Q: What surface does this minibinder cover on its target, a 2'-5' RNA ligase from Bacillota?

Target: MPFAIVGYYDKYTDEKIKLLWKGMADIGVDDYLIRSDNNPHFKFAMYEDLDINNVQQELYSMTKTIKKLPVQFKSYSFYPNEKPFISIDLAVSHLILDIQDEIRKKCDKYAKLYDFNYFDQGIWKPDCQLTIEFEKEKLGKAIEYLSNTVLPFDGIVERIGIIEFPPAKQLFSYELI

Starting binder: GLFLLLEVYVYGSDAVSFEFPVRKSDPEKFQEIKNIFENIAQKNGWDIFIIIRVRLGTESELR

Predicted starting complex, target first:
């Protein structure tokens, strides 16, 4: 069962993302996320399996030295396969890359890695999911809806935690300083 | 393989950008998605601007 190390946002940022989730539901693209108990997040890393106790201790220690992270949501991304899904992208900064690198360095040794890894350097980008997979015929109205939103907008990452999925289950999180 | 990473800027009341990858070997997918943006822009009286970049990727990048 896979696990992810995730960034969680402050309340204001969460509310902005949940408005986008509601928008996707209201126009009939996808209502899964707004109906779920999930909090908006992005993934720093994903593992096929991990040693929860050791990773928890590493995140506890690491987060005592990481300040709350200002972020910018800059663009929308989608994967134009037969069942697309849409995300909102965070701007890539040296600081978010440094944090992601530290997470990988401290946690990979306690984990089983995937053969393919979207979270490897040169591939990874931080993004926050706006839909799960939906029928491709809905892509046009999703694009039209999102074209009427305002980007960029700012947010704050205030916690780092772990989820187990599927379905997404938040195991723990630690507040940044 | 080689992928085209497309950035599309839609200029309505404000500017909104979209990113999507397409396999370089699949020009029909590129044209399909480009047509969606062009139709939406024409419907609403918006302008669009497209930037294309080439990058290496894996099959799992296009899930």
């Amino acid at each position: 069962m896979p696990f992810a190390i995730v960034g969680y946002y402050d309340k204001y940022t969460d509310e902005k993302i949940k408005l986008l989730w509601k928008g996707m539901a209201d126009i009939g693209v996808d209502d899964y996320l707004i109906r779920s108990d999930n909090n908006p997040h992005f993934k720093f890393a994903m593992y096929e399996d991990l040693d929860i106790n050791n990773v928890q201790q590493e995140l506890y220690s690491m987060t005592k030295t990481i300040k709350k992270l200002p972020v910018q949501f800059k663009s929308y991304s989608f994967y134009p396969n037969e069942k697309p899904f849409i995300s909102i992208d965070l701007a890539v900064s040296h600081l978010i890359l440094d944090i992601q690198d530290e997470i990988r360095k401290k946690c990979d040794k306690y984990a089983k890695l995937y053969d393919f890894n979207y979270f490897d350097q040169g591939i990874w980008k931080p993004d926050c999911q706006l839909t799960i997979e939906f029928e491709k015929e809905k892509l046009g109205k999703a694009i039209e809806y999102l074209s009427n939103t305002v980007l960029p907008f700012d947010g704050i990452v205030e916690r780092i935690g772990i989820i187990e999925f599927p379905p997404a289950k938040q195991l723990f999180s630690y507040e940044l300083i | 393989g080689l992928f085209l990473l497309l950035e599309v800027y839609v200029y309505g009341s404000d500017a909104v950008s979209f990113e999507f990858p397409v396999r370089k070997s699949d020009p029909e997918k590129f044209q399909e998605i480009k047509n969606i943006f062009e139709n939406i822009a024409q419907k609403n009286g918006w302008d669009i601007f497209i930037i294309i970049r080439v990058r290496l990727g894996t099959e799992s990048e296009l899930r």

A: It covers a strand around Y76 and F78, a helix around I143 and S147, and nearby loops. The binder's second strand pairs with that strand, and its helix meets the target helix. Below, residues up to 63 are the binder's and higher numbers are the target's. All structures and binding outcomes are computer predictions, not measurements.

Q: Is the effect of V16S/N44R/S60M/R63F on affinity positive, negative or null?

A: Strongly negative, in the prediction. Originally V16 rests on Y76 and S147, N44 hydrogen-bonds to E144, and S60 and R63 reach Y118. The variant has no reliable pose, so no single replacement can be blamed.

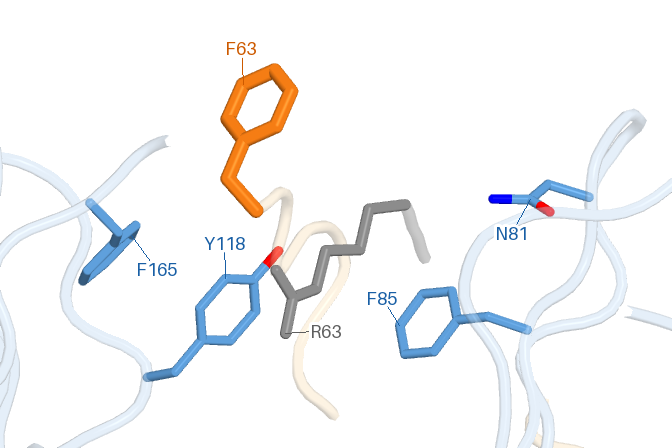
R63F is overlaid on the earlier pose, with the old side chain gray, the new one orange, and target N81, F85 and Y118 blue. Throughout, dashed lines are the polar contacts of just the one model drawn; the description keeps to bonds found in a majority of the models.

Q: Would V16M/S17I compromise the binder's hold?

A: Yes, severely, as modelled. Both positions lie on the pairing strand, where S17 hydrogen-bonds to the backbones of K74 and Y76. Larger side chains may fit poorly together here, but the variant's placement is too uncertain to tell.

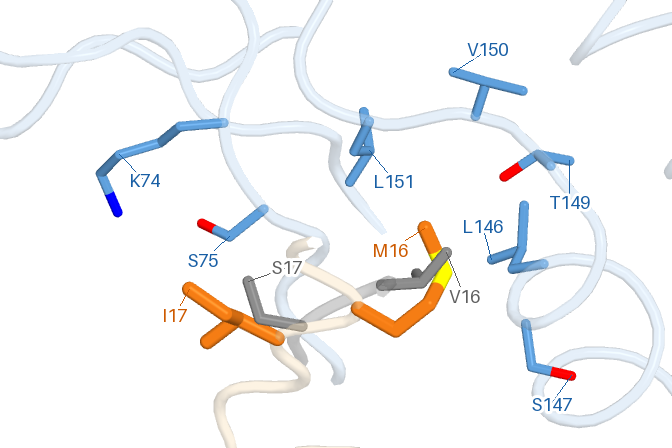
V16M/S17I is shown with target K74, S75 and S147.

Q: How would E19F/F37Y change engagement with the target?

A: Predicted engagement weakens greatly. Phenylalanine cannot keep E19's salt bridge to K74, and tyrosine brings a hydroxyl to where F37 meets the nonpolar F78 and I143. Either could hurt, though no dependable structure emerges.

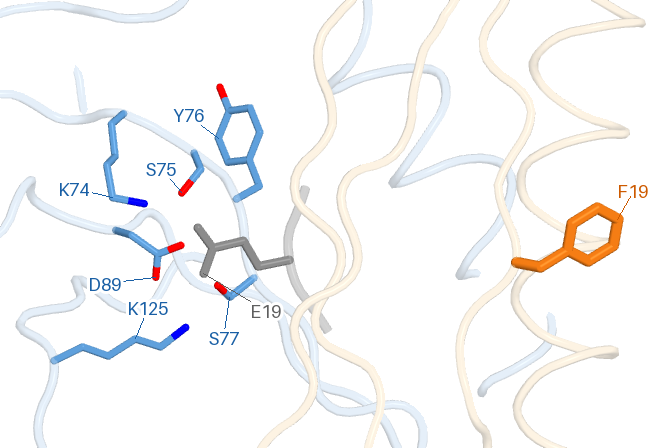
E19F is overlaid on the earlier pose near target K74, D89 and K125.

Q: Which way does G12Y/S17E move affinity?

A: Sharply upward in the prediction, making this the best design so far. G12 has no stable contact, whereas Y12, on the first strand, lies against S147 and hydrogen-bonds to it. E17 touches S75 and keeps the backbone pairing. The added surface plausibly helps.

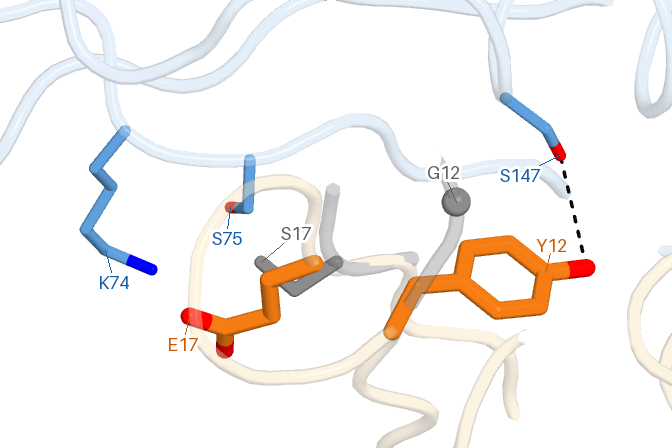
G12Y/S17E is shown with target K74, S75 and S147.

Q: Would Y12T/F20S/L62I/R63M loosen that design's hold?

A: Yes, a large loss is expected. It removes the rings that meet S147 (Y12) and F78 and P80 (F20), along with the charge that pairs R63 with D127. The binder can no longer be placed reliably.

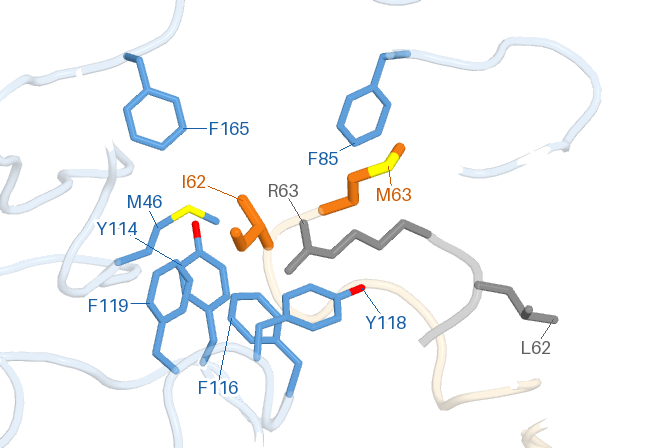
L62I/R63M is overlaid on the earlier pose near target F85, F116 and Y118.

Q: What does F18Q/F20L do to engagement?

A: It greatly weakens computed engagement. F18 sits among Y76, I143, L146 and S147, a mostly hydrophobic patch that probably suits glutamine poorly. F20 loses its ring too, and no trustworthy pose separates the effects.

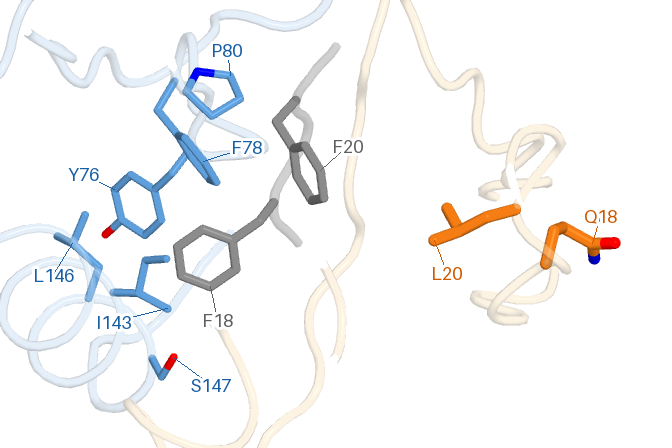
F18Q/F20L is overlaid on the earlier pose near target Y76, F78 and I143.

Q: Is D14N/E17S positive, negative or null?

A: Positive for predicted affinity, and both replacements carry forward. In a loop where D14 has no lasting contact, N14 hydrogen-bonds to the S147 backbone, while Y12 gives up its own hydrogen bond. Serine returns at 17, so glutamate there seems unnecessary.

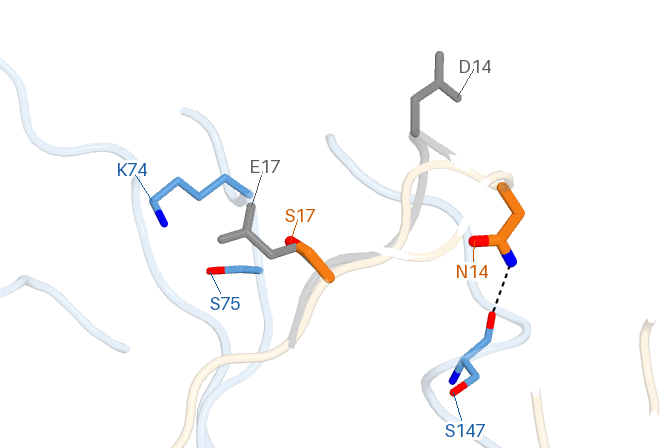
D14N/E17S is shown with target K74, S75 and S147.

Q: Would A15G/F49L/S60F/E61D compromise the hold?

A: Unlikely; the modelled hold tightens, and this becomes the best design so far. In the binder's tail, F60 trades serine's hydrogen bond to N117 for packing against F116 as well as Y118. G15 and D61 only graze the target, and L49 makes no steady contact. The ring may help, but its contribution is not isolated.

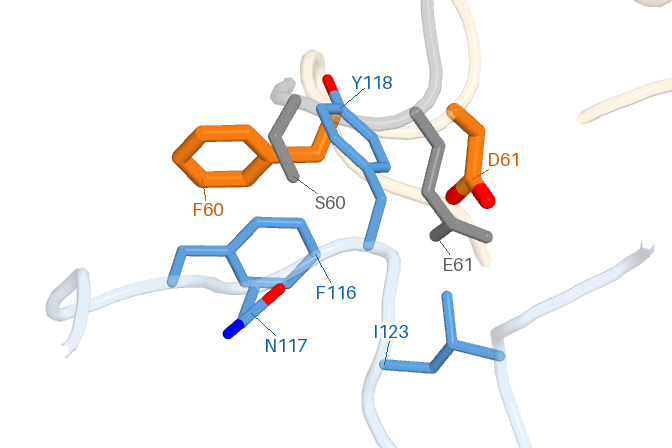
S60F/E61D is shown with target F116, N117 and Y118.

Q: How would F37T/F60R change engagement?

A: Predicted engagement falls steeply. In the helix, T37 loses F78 and scarcely reaches I143, while nearby I33 also leaves F78. R60 still lies against F116 and Y118, though without the backbone hydrogen bond, so lost hydrophobic packing at the helix seems the likelier cause.

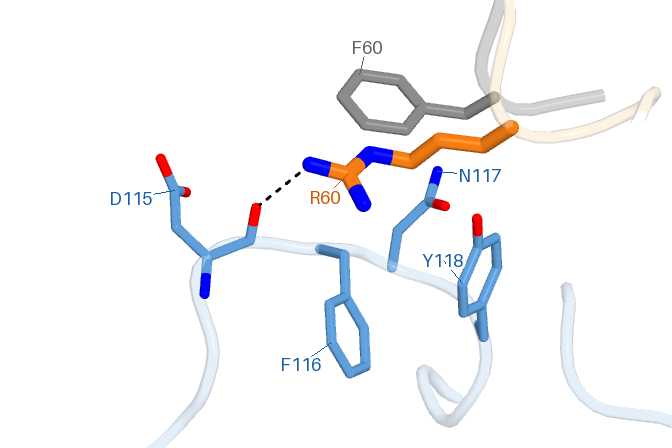
F60R is shown with target D115, F116 and Y118.

Q: What is the effect of F20K/K43Y on affinity?

A: Strongly negative, as computed. Lysine puts a charge where F20 covers the nonpolar F78 and P80, and tyrosine cannot preserve K43's salt bridge to E144. Without a credible pose, both explanations remain inferences.

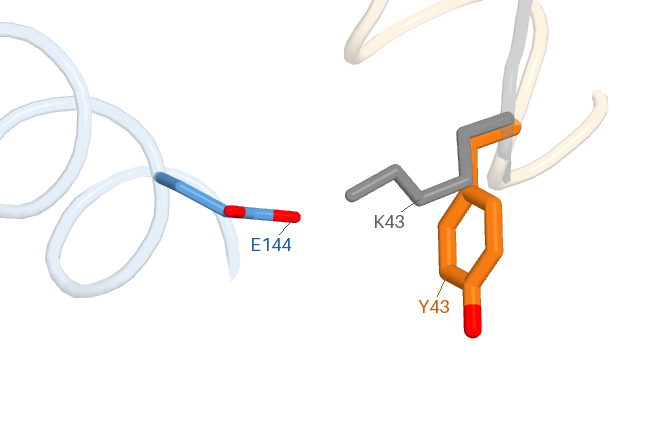
K43Y is overlaid on the earlier pose near target E144.

Q: Would F20W/K29Q/F37W/F60L weaken the hold?

A: Yes, greatly, in the prediction. Neither tryptophan keeps phenylalanine's contact with F78, suggesting that bigger rings fit poorly. L60 also loses the contacts with F116 and Y118. Q29 stays on P80 and adds a hydrogen bond to the N81 backbone, evidently too little to compensate.

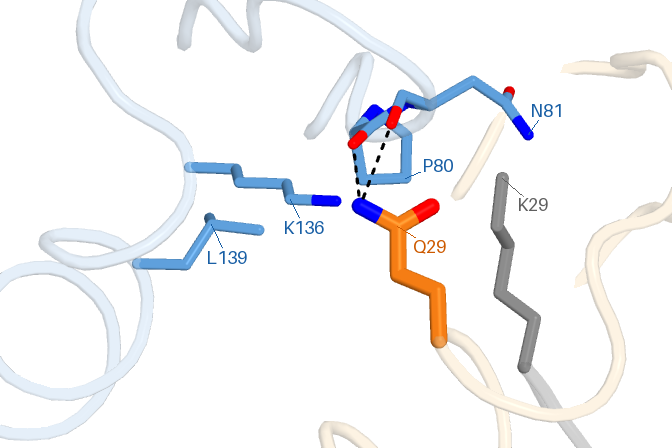
K29Q is shown with target P80 and N81.

Q: How does V16L/I40H affect engagement?

A: Modelled engagement is much weaker. L16 loses Y76, the more polar H40 loses I143, and F18, F20 and I33 shed contacts too. The pair appears to unsettle hydrophobic packing across strand and helix.

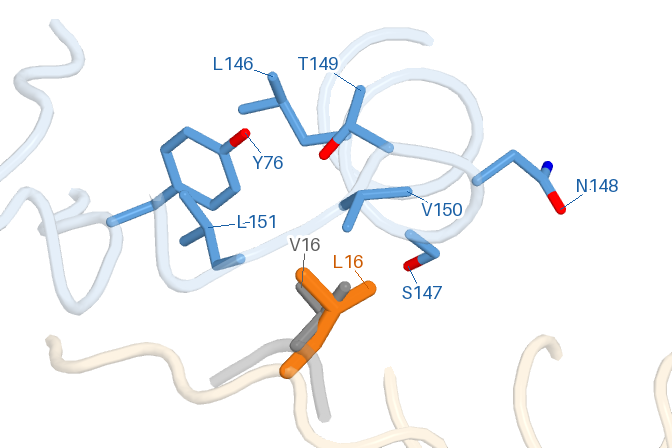
V16L is shown with target Y76, S147 and L151.

Q: Is W46F/F60S positive, negative or null?

A: Roughly null for predicted affinity, so it is not kept. In the loop after the helix, F46 retains S147 but loses N148. S60 gives up F116, stays against Y118 and regains its hydrogen bond to N117. A ring at 60 therefore looks dispensable.

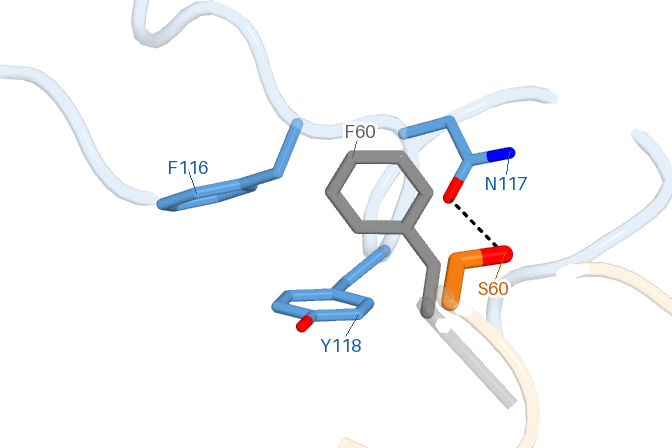
F60S is shown with target F116, N117 and Y118.

Q: Would S17Q/I40L/K43Y/W46Q compromise the hold?

A: Yes, a much weaker hold is expected. The variant reshapes the side chain facing I143 at 40, removes the charge opposite E144, and takes away the ring covering S147 and N148. Its position on the target is unresolved, as is the cause.

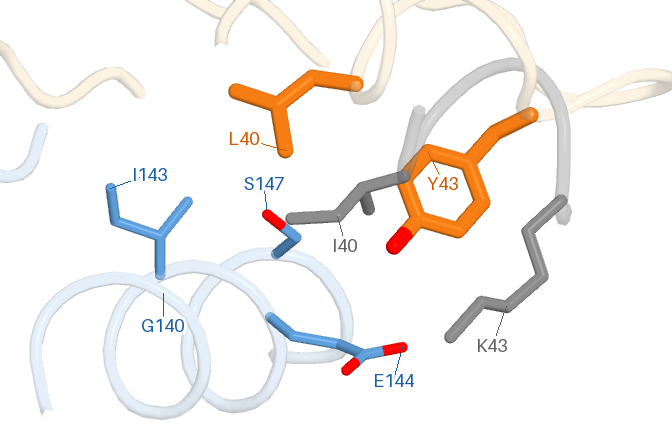
I40L/K43Y is overlaid on the earlier pose near target I143 and E144.

Q: How would S17T/F18L/P21V/W46Y change engagement?

A: It weakens predicted engagement. L18 keeps only Y76 from the patch that F18 spans, V21 loses proline's contact with Y79, and Y46 hydrogen-bonds to N148 but leaves S147. T17 preserves the strand pairing, so thinner side-chain packing is the probable cost.

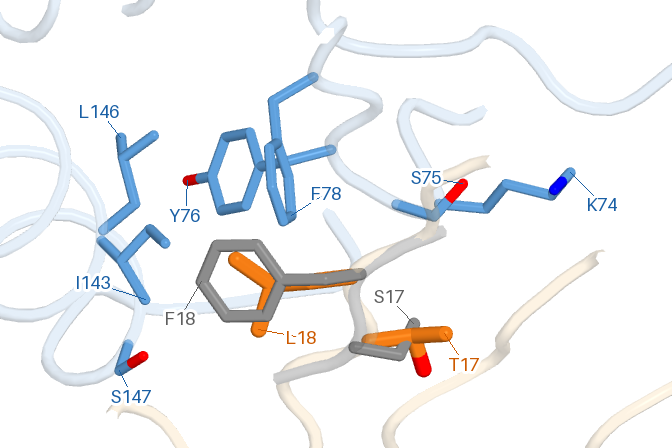
S17T/F18L is shown with target S75, Y76, F78 and I143.

Q: Which way does S17Y/K43N move affinity?

A: Hardly at all in the prediction, and it is not carried forward. Y17 lies against K74 and S75 and hydrogen-bonds to K74, while N43 loses the salt bridge to E144. These changes may cancel, or both may matter little.

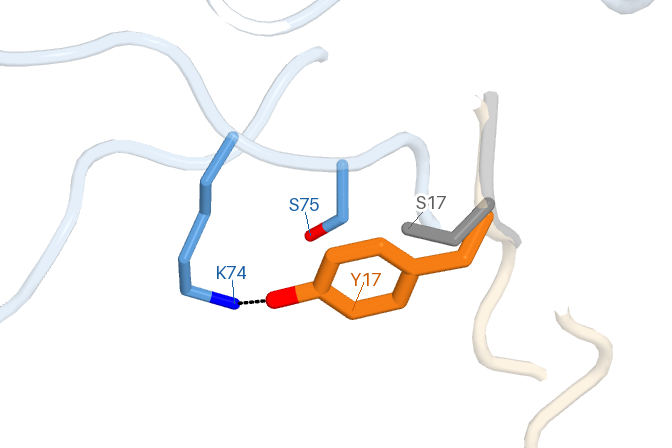
S17Y is shown with target K74 and S75.

Q: Which design ranks best overall?

A: The one carrying G12Y/D14N/A15G/F49L/S60F/E61D. It is predicted to bind far better than the start, with a confidently modelled interface.

Its sequence: GLFLLLEVYVYYSNGVSFEFPVRKSDPEKFQEIKNIFENIAQKNGWDILIIIRVRLGTEFDLR

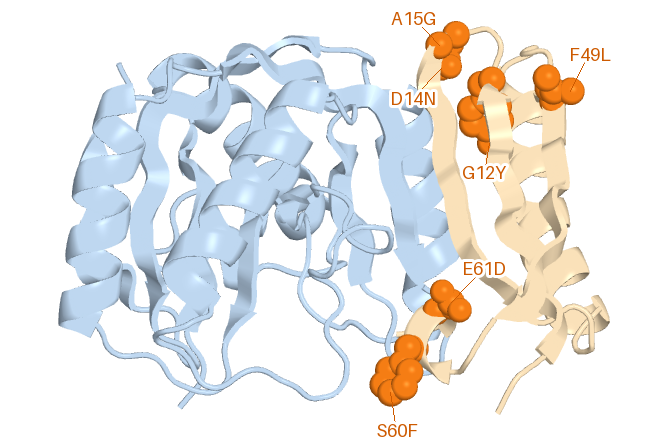
The final complex is shown with the target pale blue, the binder pale orange, and side chains that differ from the start as orange spheres.

Q: What does this target want from a binder?

A: The predictions favor a strand whose backbone pairs with Y76 and F78 through positions 17 and 19, flanked by closely fitted hydrophobic side chains. That means valine at 16, phenylalanine at 18, 20 and 37, and isoleucine at 33, 36 and 40, covering Y76, F78, P80 and I143. At the rim, they favor Y12, N14 and an aromatic residue at 46 around S147, plus a tail resting on Y118.

Positions 17, 43 and 60 show some latitude. Variants that put polar, smaller or bulkier residues into the hydrophobic center all rank lower, so such changes are best avoided, although replacements made in groups leave each one's share uncertain.